A tryptophan sits among the charged and aromatic side chains of a helical site on MntR, a transcriptional regulator from Caldisericota and the target of this antibody Fv. All structures and binding outcomes here are computed, and none has been measured.

Target: MQYTKSIEDYLEAIFVVREQKGYVRVKDIADLLNVKLPSVTEIIKKMQESGLIEHTPYGEIKLTEIGENVGRNVWQKHKALYEFLKDYLKVDDDTAFKEACLIEHSVSQDTIEKLKEFLKNLEEK

Starting design: VH: QVQLVQSGAEVKKPGASVKVSCKASGYNFKLYTINWMRQAPGQGLEWMGWILANSGMTKYADKFQGRVTFTLDTSISTAYMELSRLRSDDTAVYYCARSNWKMFYIDYWGQGTLVTVSS VL: DVVMTQSPLSLPVTLGQPASISCRSSQSLVDSDGDTDLHWYLQKPGQSPQLLIYKGSNRFSGVPDRFSGSGSGTDFTLKISRVEAEDVGVYYCMQTRHPPYTFGQGTKLEIK

Computed backbone of the complex, before any changes:
């Protein structure tokens, strides 16, 4: 149930693009992650073999239930970490973005939920 | 400091095109999205779409699909919006504004570019 | 498209008094992980809009703590605990849950 940083980045990207564009093509992910199409195609194949996505040649990428949960959870972690770094710790924007992208792969969902709860209680006190 | 500096005001005739530039500074241009909005005189704000600065991936509001094109020159951290087949009701202040592709909310805006379409 | 409805559209306020602006969306603005994609902007006279509150209740960097946002689902409120002269302008709510992104009509806050 643990996935590599690279797989998590891809699943997050697929999830976010779907939320804002409605569909996901391999080229969209290649462009977003600034990687070459052969590299994206290879990882897409691995993710499909692992049951994380469904993809037909020339078709859209669709998340499975497992893939969607992983992508959504990484995205939730990013949002919480970015908010904490930027707005509470006052880390500059670019650093907060980059560090959130790195930390999100190394923290549990439970830790993120507790962080969100801590921040909510801090605002109320 | 994050800054978005737009090109100057334009006066155009109906049927013409306009291209507005938006030069970014003070941040890593490629990590963010540029949104385009407009505001007709005395009216509210209308979203036209976004372009992802690292790739050129776009989303256009349906209302503008086929008339608007967003482009980039990443070597000078600049985004462009071109609106074609102008009509008098395209008279507005046009804004570029930054967002994070994972957070979506718009944080910093350019100063605006008045485009006047009159015959 | 999601319709964003603000009230009031005109809000005269005495200096030092509280102000409250309502925003209603035609659809839920809660995203798939429970976050609210509703944001508040102030456009001061002659200026471009500036971000005040993002994701329902989070104050943007540099925004005074007299500003607060609340609400859930489809009903949202921006509050100013003590209005100052610099708060004059037009306030907009904006949603980013359902493209195309849409704004409320604006609420013009003026000092009486």
């Amino acid at each position: 149930m643990q996935y590599t940083k690279s797989i998590e980045d891809y699943l997050e990207a697929i999830f976010v693009v779907r939320e804002q564009k409605g569909y996901v093509r391999v080229k969209d992910i290649a462009d977003l992650l600034n990687v070459k199409l052969p590299s994206v195609t290879e990882i897409i194949k691995k993710m499909q073999e692992s049951g994380l996505i469904e993809h037909t040649p020339y078709g859209e990428i669709k998340l499975t239930e497992i893939g969607e949960n992983v992508g959504r959870n990484v995205w939730q972690k990013h949002k919480a970490l970015y908010e904490f770094l930027k707005d509470y710790l006052k880390v500059d924007d670019d650093t907060a973005f980059k560090e959130a992208c790195l930390i999100e792969h190394s923290v549990s969902q439970d830790t993120i939920e507790k962080l969100k709860e801590f921040l909510k209680n801090l605002e109320e006190k | 400091q994050v800054q978005l500096v737009q090109s100057g005001a334009e006066v155009k005739k109906p049927g013409a095109s306009v291209k507005v530039s938006c030069k970014a500074s003070g941040y890593n241009f490629k990590l963010y999205t540029i949104n385009w909005m407009r505001q007709a005189p005395g009216q509210g704000l209308e979203w036209m779409g976004w372009i992802l600065a690292n790739s050129g991936m776009t989303k256009y509001a349906d209302k503008f699909q086929g008339r608007v094109t967003f482009t980039l020159d990443t070597s000078i951290s600049t985004a462009y919006m071109e609106l074609s087949r102008l009509r008098s009701d395209d008279t507005a202040v046009y804004y570029c504004a930054r967002s994070n592709w994972k957070m979506f909310y718009i944080d910093y805006w350019g100063q605006g570019t008045l485009v006047t379409v009159s015959s | 498209d999601v319709v964003m409805t603000q009230s009031p559209l005109s809000l005269p306020v005495t200096l030092g008094q509280p102000a409250s602006i309502s925003c209603r969306s035609s659809q839920s603005l809660v995203d798939s992980d429970g976050d609210t994609d509703l944001h508040w902007y102030l456009q001061k006279p002659g200026q471009s809009p500036q971000l005040l509150i993002y994701k329902g209740s989070n104050r943007f960097s540099g925004v005074p703590d007299r500003f607060s946002g609340s609400g859930s689902g489809t009903d949202f409120t921006l509050k100013i605990s003590r209005v100052e002269a610099e708060d004059v302008g037009v306030y907009y709510c904006m949603q980013t849950r359902h493209p195309p992104y849409t704004f409320g009509q604006g609420t013009k806050l003026e000092i009486k």

Numbering runs sequentially along each chain. Binder residues are marked VH or VL, and unmarked residues, such as that tryptophan, W75, are the target's. Each trial is compared with the parent, the best design so far.

## Trial 1: VH L31W

Is VH L31W affinity-enhancing, affinity-reducing or affinity-neutral? Affinity-neutral, by prediction, so the parent stays. In CDR-H1, leucine rests against target F97 and K98, while tryptophan touches only F97. The larger ring finds no new partner.

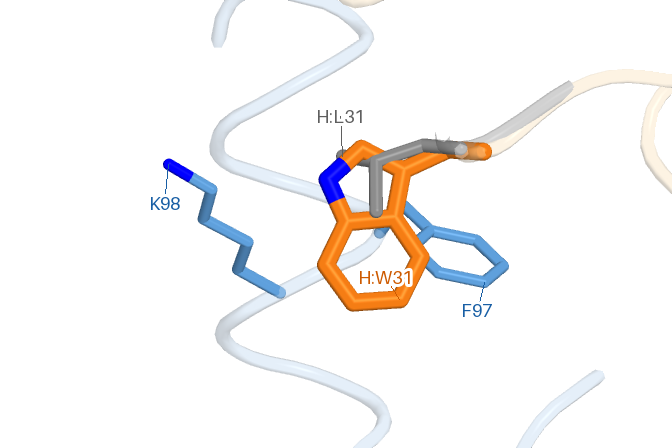
VH L31W beside target F97 and K98, with the old side chain gray, the new one orange and target residues blue. Dashes in these pictures mark polar contacts in a single prediction; the discussion ignores those that don't recur across predictions.

## Trial 2: VH F104R

Consider VH F104R. Does it raise, lower or preserve binding? It lowers predicted binding and is dropped. The CDR-H3 phenylalanine lies against target V16, Q20 and W75. Arginine loses V16, and VL P99 and VL Y101 no longer press against Q20. A flexible, charged side chain probably suits this partly nonpolar patch poorly.

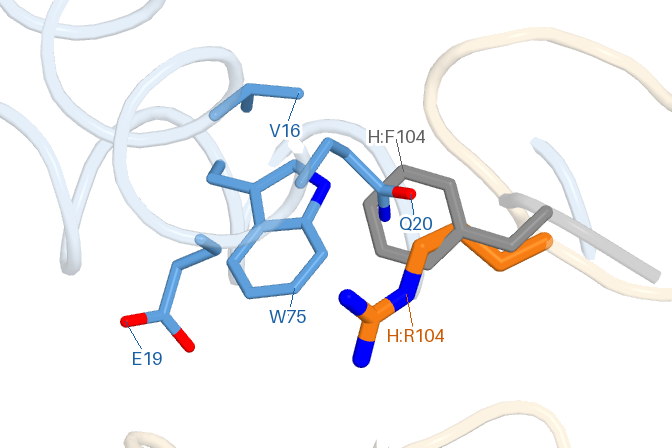
VH F104R with target V16, E19, Q20 and W75.

## Trial 3: VH M103P and VH Y105E

Would you keep the variant with VH M103P and VH Y105E, or drop it? Drop it; predicted binding suffers badly. In the parent's CDR-H3, methionine contacts target K79 and Y82, and tyrosine grazes Y82. The variant cannot be placed reliably, so its contacts are unknown. Proline may distort the loop, but either mutation could be responsible.

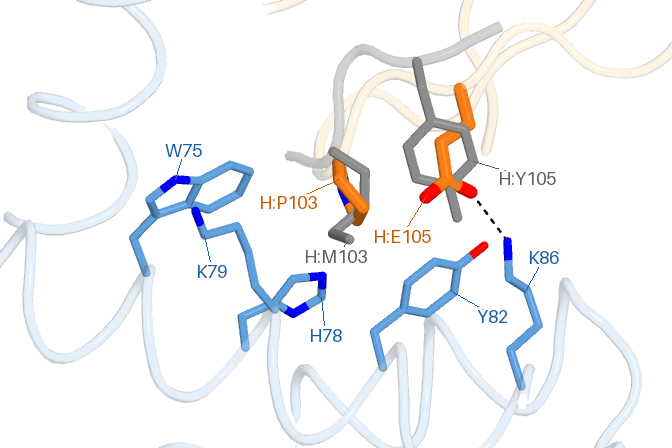
VH M103P and VH Y105E near target K79 and Y82.

## Trial 4: VH Y32D

Does VH Y32D improve binding? No, it makes modelled binding worse, and the parent stands. The CDR-H1 tyrosine hydrogen-bonds to target D94, whereas aspartate holds no lasting contact. The likely costs are that lost bond and a negative charge near the target's acidic D93 and D94.

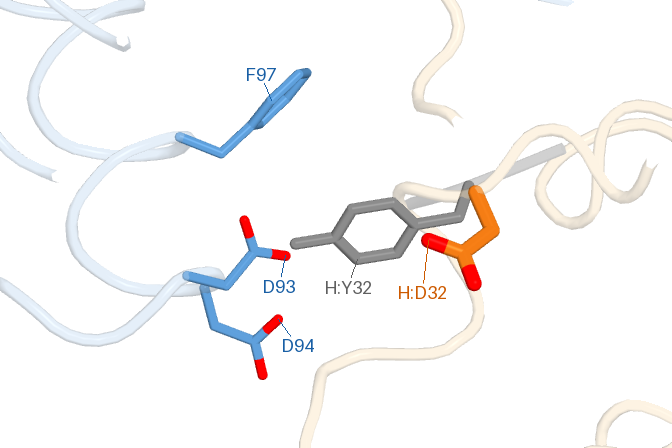
VH Y32D with target D93, D94 and F97.

## Trial 5: VL R59F

True or false: would VL R59F outperform the parent? False; the two are predicted to tie, so arginine stays. Neither side chain steadily engages the target from this CDR-L2 position. Elsewhere, VH Y32 gains a hydrogen bond to the backbone of target D93, without evident benefit.

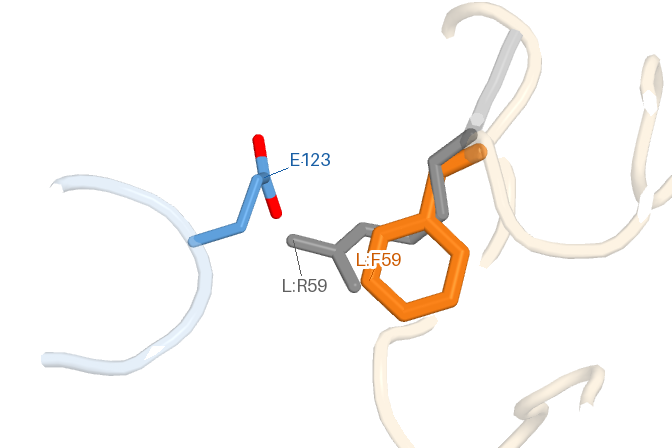
VL R59F with target E123.

## Trial 6: VH M57R

What does VH M57R do to affinity? It lowers predicted affinity sharply and is discarded. The CDR-H2 methionine lies along target K21 and D28. Arginine forms salt bridges with D28 and D31 but approaches the positive K21 and K27, while VL P99 and VL Y101 lose their snug fit against Q20. Repulsion and looser packing may outweigh the new bridges.

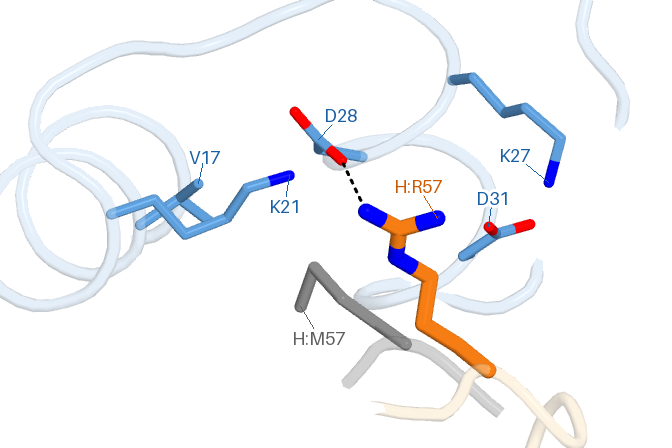
VH M57R among target K21, K27, D28 and D31.

## Trial 7: VL D33V

How would you categorise VL D33V: enhancing, reducing or neutral? It enhances predicted affinity and joins the parent. The CDR-L1 aspartate sits against target R72, W75 and Q76 and forms a salt bridge with K79. Valine gives up the bridge but keeps the other contacts, and VH Y32 gains a bond to the backbone of target D93. A nonpolar group plausibly suits the W75 ring and avoids the cost of stripping water from a charge.

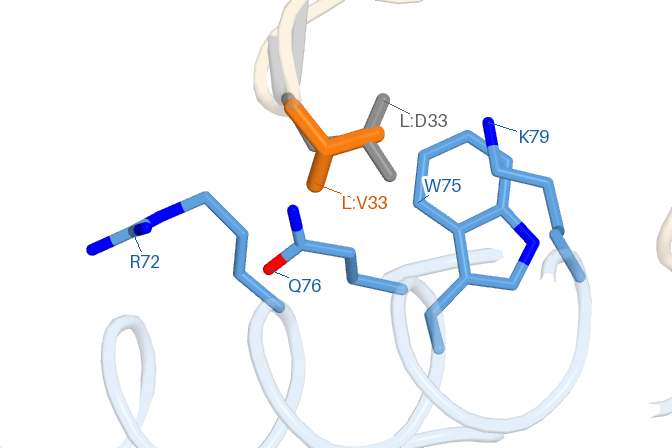
VL D33V with target R72, W75, Q76 and K79.

## Trial 8: VL P99L

Consider VL P99L. Is binding raised, lowered or preserved? Lowered, in the prediction, so proline remains. This CDR-L3 proline nestles against target Q20, whereas leucine only brushes Q20 and K21. VL R97 also loses its salt bridge to E19, and VL Y101 its packing with Q20, suggesting that the rigid proline positions its neighbours.

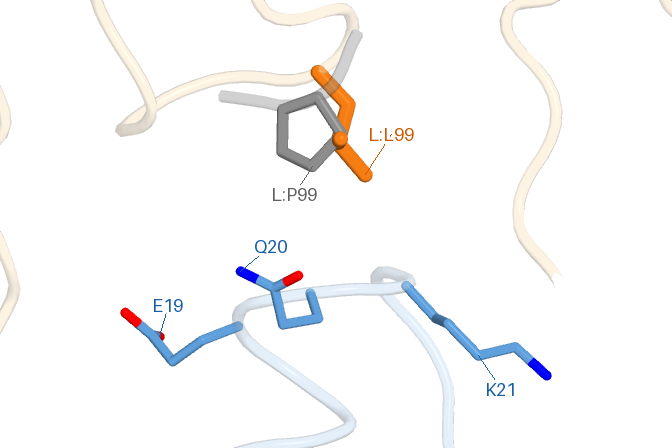
VL P99L beside target E19, Q20 and K21.

## Trial 9: VL R97K

Would you keep VL R97K or drop it? Either way, predicted binding hardly shifts, and the parent is retained. Arginine and lysine both form a salt bridge from CDR-L3 to target E19, so either positive group seems to serve.

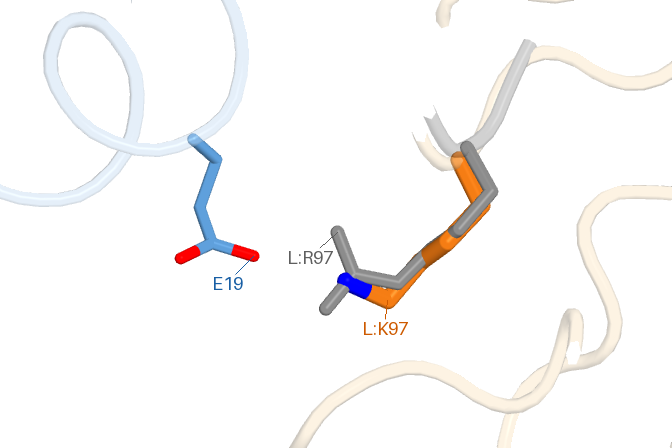
VL R97K with target E19.

## Trial 10: VH F104M and VL S32W

Does VH F104M with VL S32W improve binding? No, computed binding is much worse, and both are dropped. Methionine keeps the phenylalanine's contacts with target Q20 and W75 but loses V16. In CDR-L1, where serine only skims the surface, tryptophan meets F15, R72, W75 and Q76, and VL D31 loses contact with W75. The loss of V16 echoes trial 2, but crowding by the new ring could also contribute.

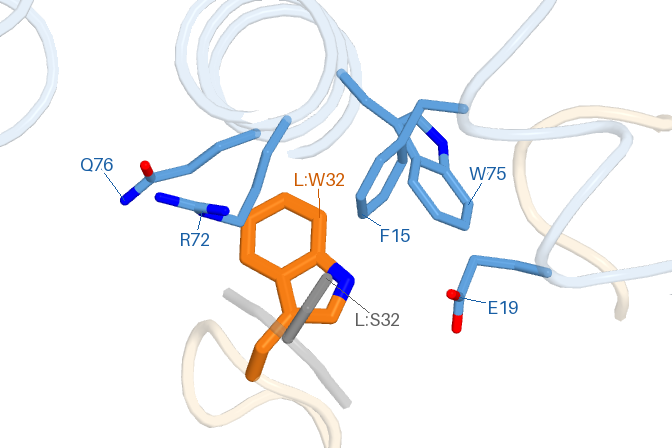
VL S32W with target F15, E19, R72, W75 and Q76.

## Trial 11: VH N100W and VH Y105Q

True or false: would VH N100W with VH Y105Q outperform the parent? False; the pair is predicted to fall far short and is set aside. In CDR-H3, tryptophan adds target H78 and Y82 to the asparagine's contact with F97, while glutamine loses the tyrosine's faint touch on Y82. VH L31 and VH Y32 both let go of D94. The added bulk may displace CDR-H1, though neither mutation is tested alone.

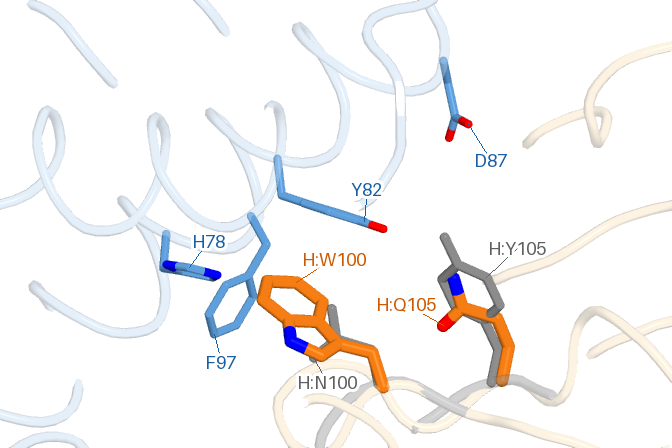
VH N100W and VH Y105Q with target H78, Y82, D87 and F97.

## Trial 12: VL F60R

What does VL F60R do to affinity? Nothing meaningful; predicted affinity holds steady and the parent stays. The CDR-L2 phenylalanine just reaches target K86, and arginine finds no stable partner. VL S61 gains a hydrogen bond to K90, but this edge of the interface appears to matter little.

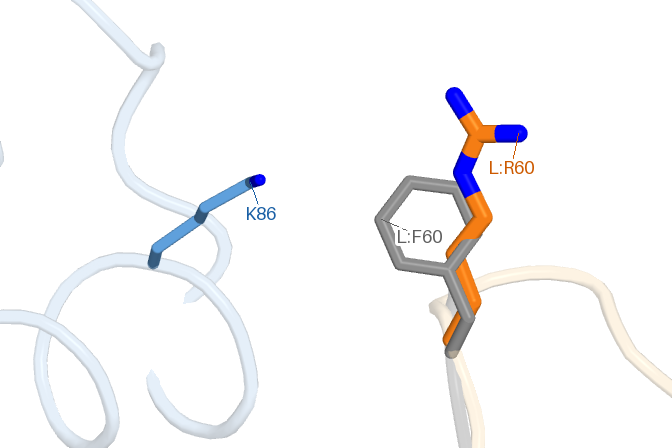
VL F60R near target K86.

## Trial 13: VH N28D

Is VH N28D affinity-enhancing, affinity-reducing or affinity-neutral? Affinity-enhancing, as modelled, and it is carried forward. Both CDR-H1 residues hydrogen-bond through their backbone to target D94. Aspartate trades the asparagine's packing against D94 for a salt bridge with K98, which probably explains the gain.

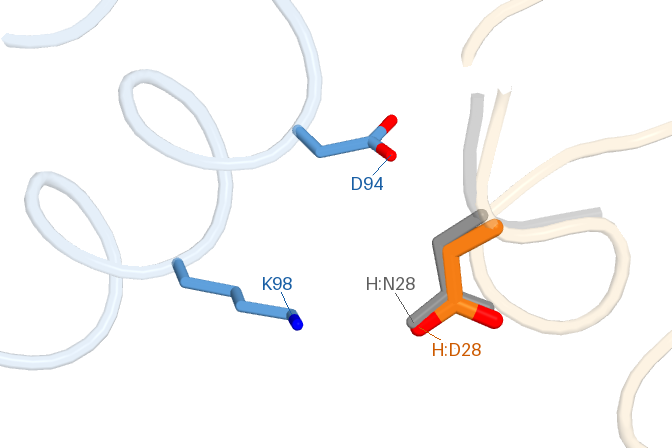
VH N28D with target D94 and K98.

## Trial 14: VH M103I

Consider VH M103I. Does it raise, lower or preserve binding? It preserves predicted binding, leaving the parent unchanged. Isoleucine meets target K79 and Y82 as methionine does, so this CDR-H3 position seems to accept either hydrophobic shape.

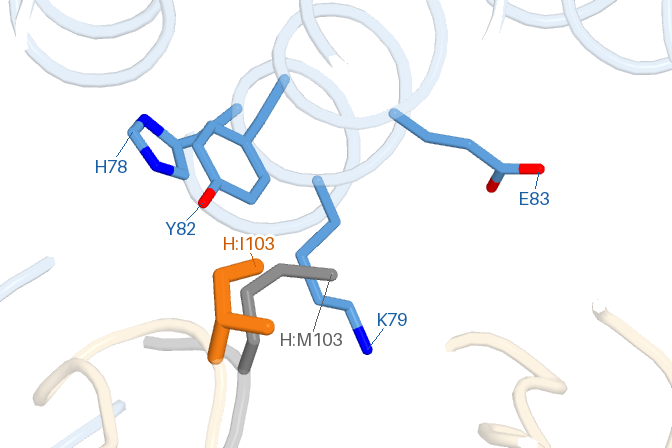
VH M103I with target H78, K79, Y82 and E83.

## Trial 15: VH W50Q and VH F104Y

Would you keep or drop VH W50Q with VH F104Y? Drop the pair; expected binding suffers greatly. The CDR-H2 tryptophan leans on target Q20, a contact that glutamine fails to hold. Tyrosine retains the phenylalanine's contacts with V16, Q20 and W75. Losing the tryptophan is a plausible cause, but so is burying the new hydroxyl, and this trial cannot separate them.

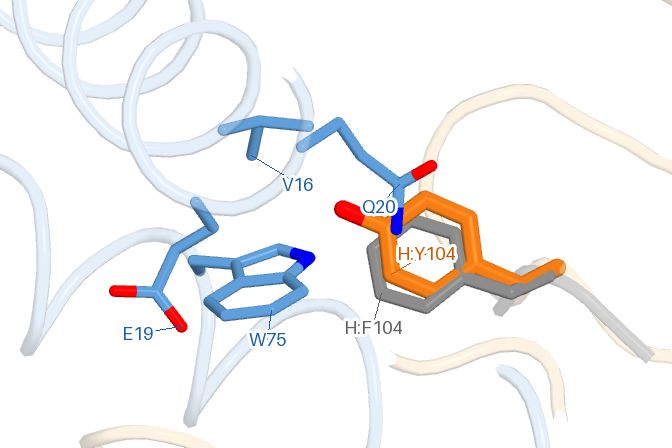
VH F104Y with target V16, E19, Q20 and W75.

## Trial 16: VL V33P

Does VL V33P improve binding? No, it is predicted to be roughly neutral, so valine stays. Proline keeps the contacts with target R72, W75 and Q76 and adds K79, while VL D31 slips off W75. Either compact nonpolar residue appears to fit here.

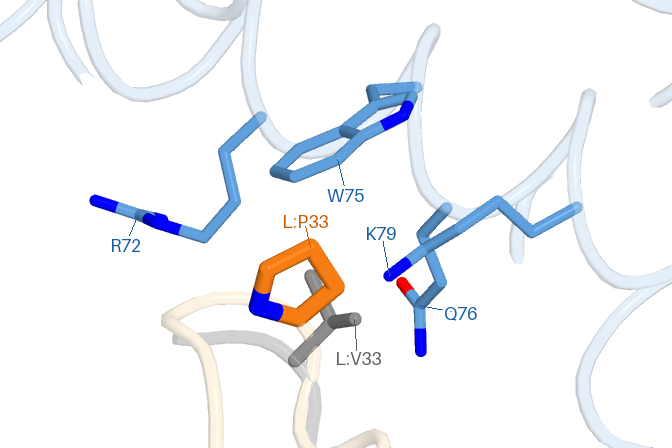
VL V33P with target R72, W75, Q76 and K79.

## Trial 17: VH N100L and VH M103I

True or false: would VH N100L with VH M103I outperform the parent? True; it is predicted to bind better, and both mutations are kept. Leucine touches target Y82 as well as the asparagine's partner F97, while isoleucine keeps Y82 and gives up K79. Nearby in CDR-H3, VH W101 gains V17, VH K102 gains packing with V16 and W75 but loses its bridge to E104, and VH F104 leaves W75. Since VH M103I alone is neutral, the leucine probably drives the gain, by itself or together with isoleucine.

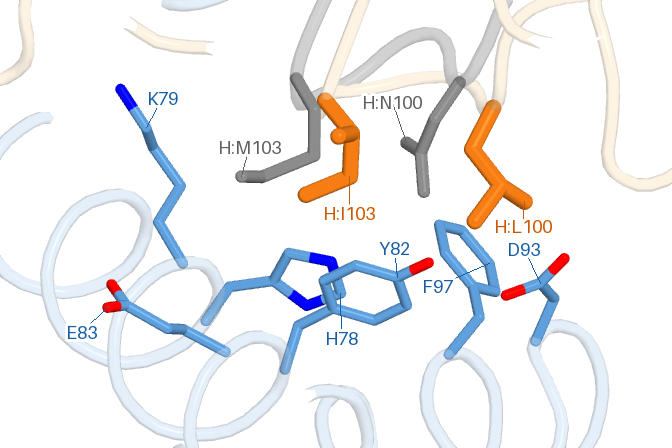
VH N100L and VH M103I with target H78, K79, Y82 and F97.

## What the target wants

The best design carries VH N28D, VH N100L, VH M103I and VL D33V. It has a confidently modelled interface and is predicted to bind far better than the start.

Final design: VH: QVQLVQSGAEVKKPGASVKVSCKASGYDFKLYTINWMRQAPGQGLEWMGWILANSGMTKYADKFQGRVTFTLDTSISTAYMELSRLRSDDTAVYYCARSLWKIFYIDYWGQGTLVTVSS VL: DVVMTQSPLSLPVTLGQPASISCRSSQSLVDSVGDTDLHWYLQKPGQSPQLLIYKGSNRFSGVPDRFSGSGSGTDFTLKISRVEAEDVGVYYCMQTRHPPYTFGQGTKLEIK

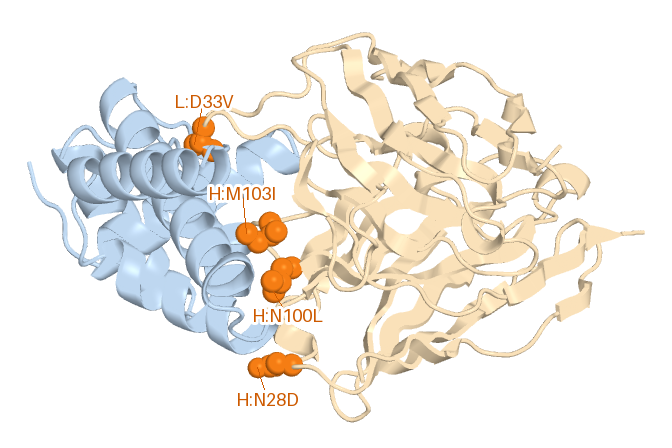
The final complex, with the target pale blue, the binder pale orange and side chains that differ from the start as orange spheres.

The predictions favor a largely hydrophobic CDR-H3: medium-sized aliphatic side chains at VH 100 and VH 103 in the region of target Y82 and F97, and phenylalanine at VH 104 against V16 and Q20. VH W101 and VH K102 also make central contacts, though no trial tests them. Around target Q20, the predictions favor keeping VL P99 and, less certainly, VH W50.

Toward the rim, they favor a compact nonpolar residue at VL 33, aspartate at VH 28 facing target K98, tyrosine at VH 32 for D94, and methionine over arginine at VH 57. Arginine or lysine at VL 97 pairs with E19.

They disfavor an acid at VH 32 and arginine at VH 57 or VH 104. Proline at VH 103 and tryptophan at VH 100 or VL 32 deserve caution, although each appears only in a double mutant. Added contacts do not guarantee better predicted binding here, so a new side chain is best judged by the charges around it and by what its neighbours lose.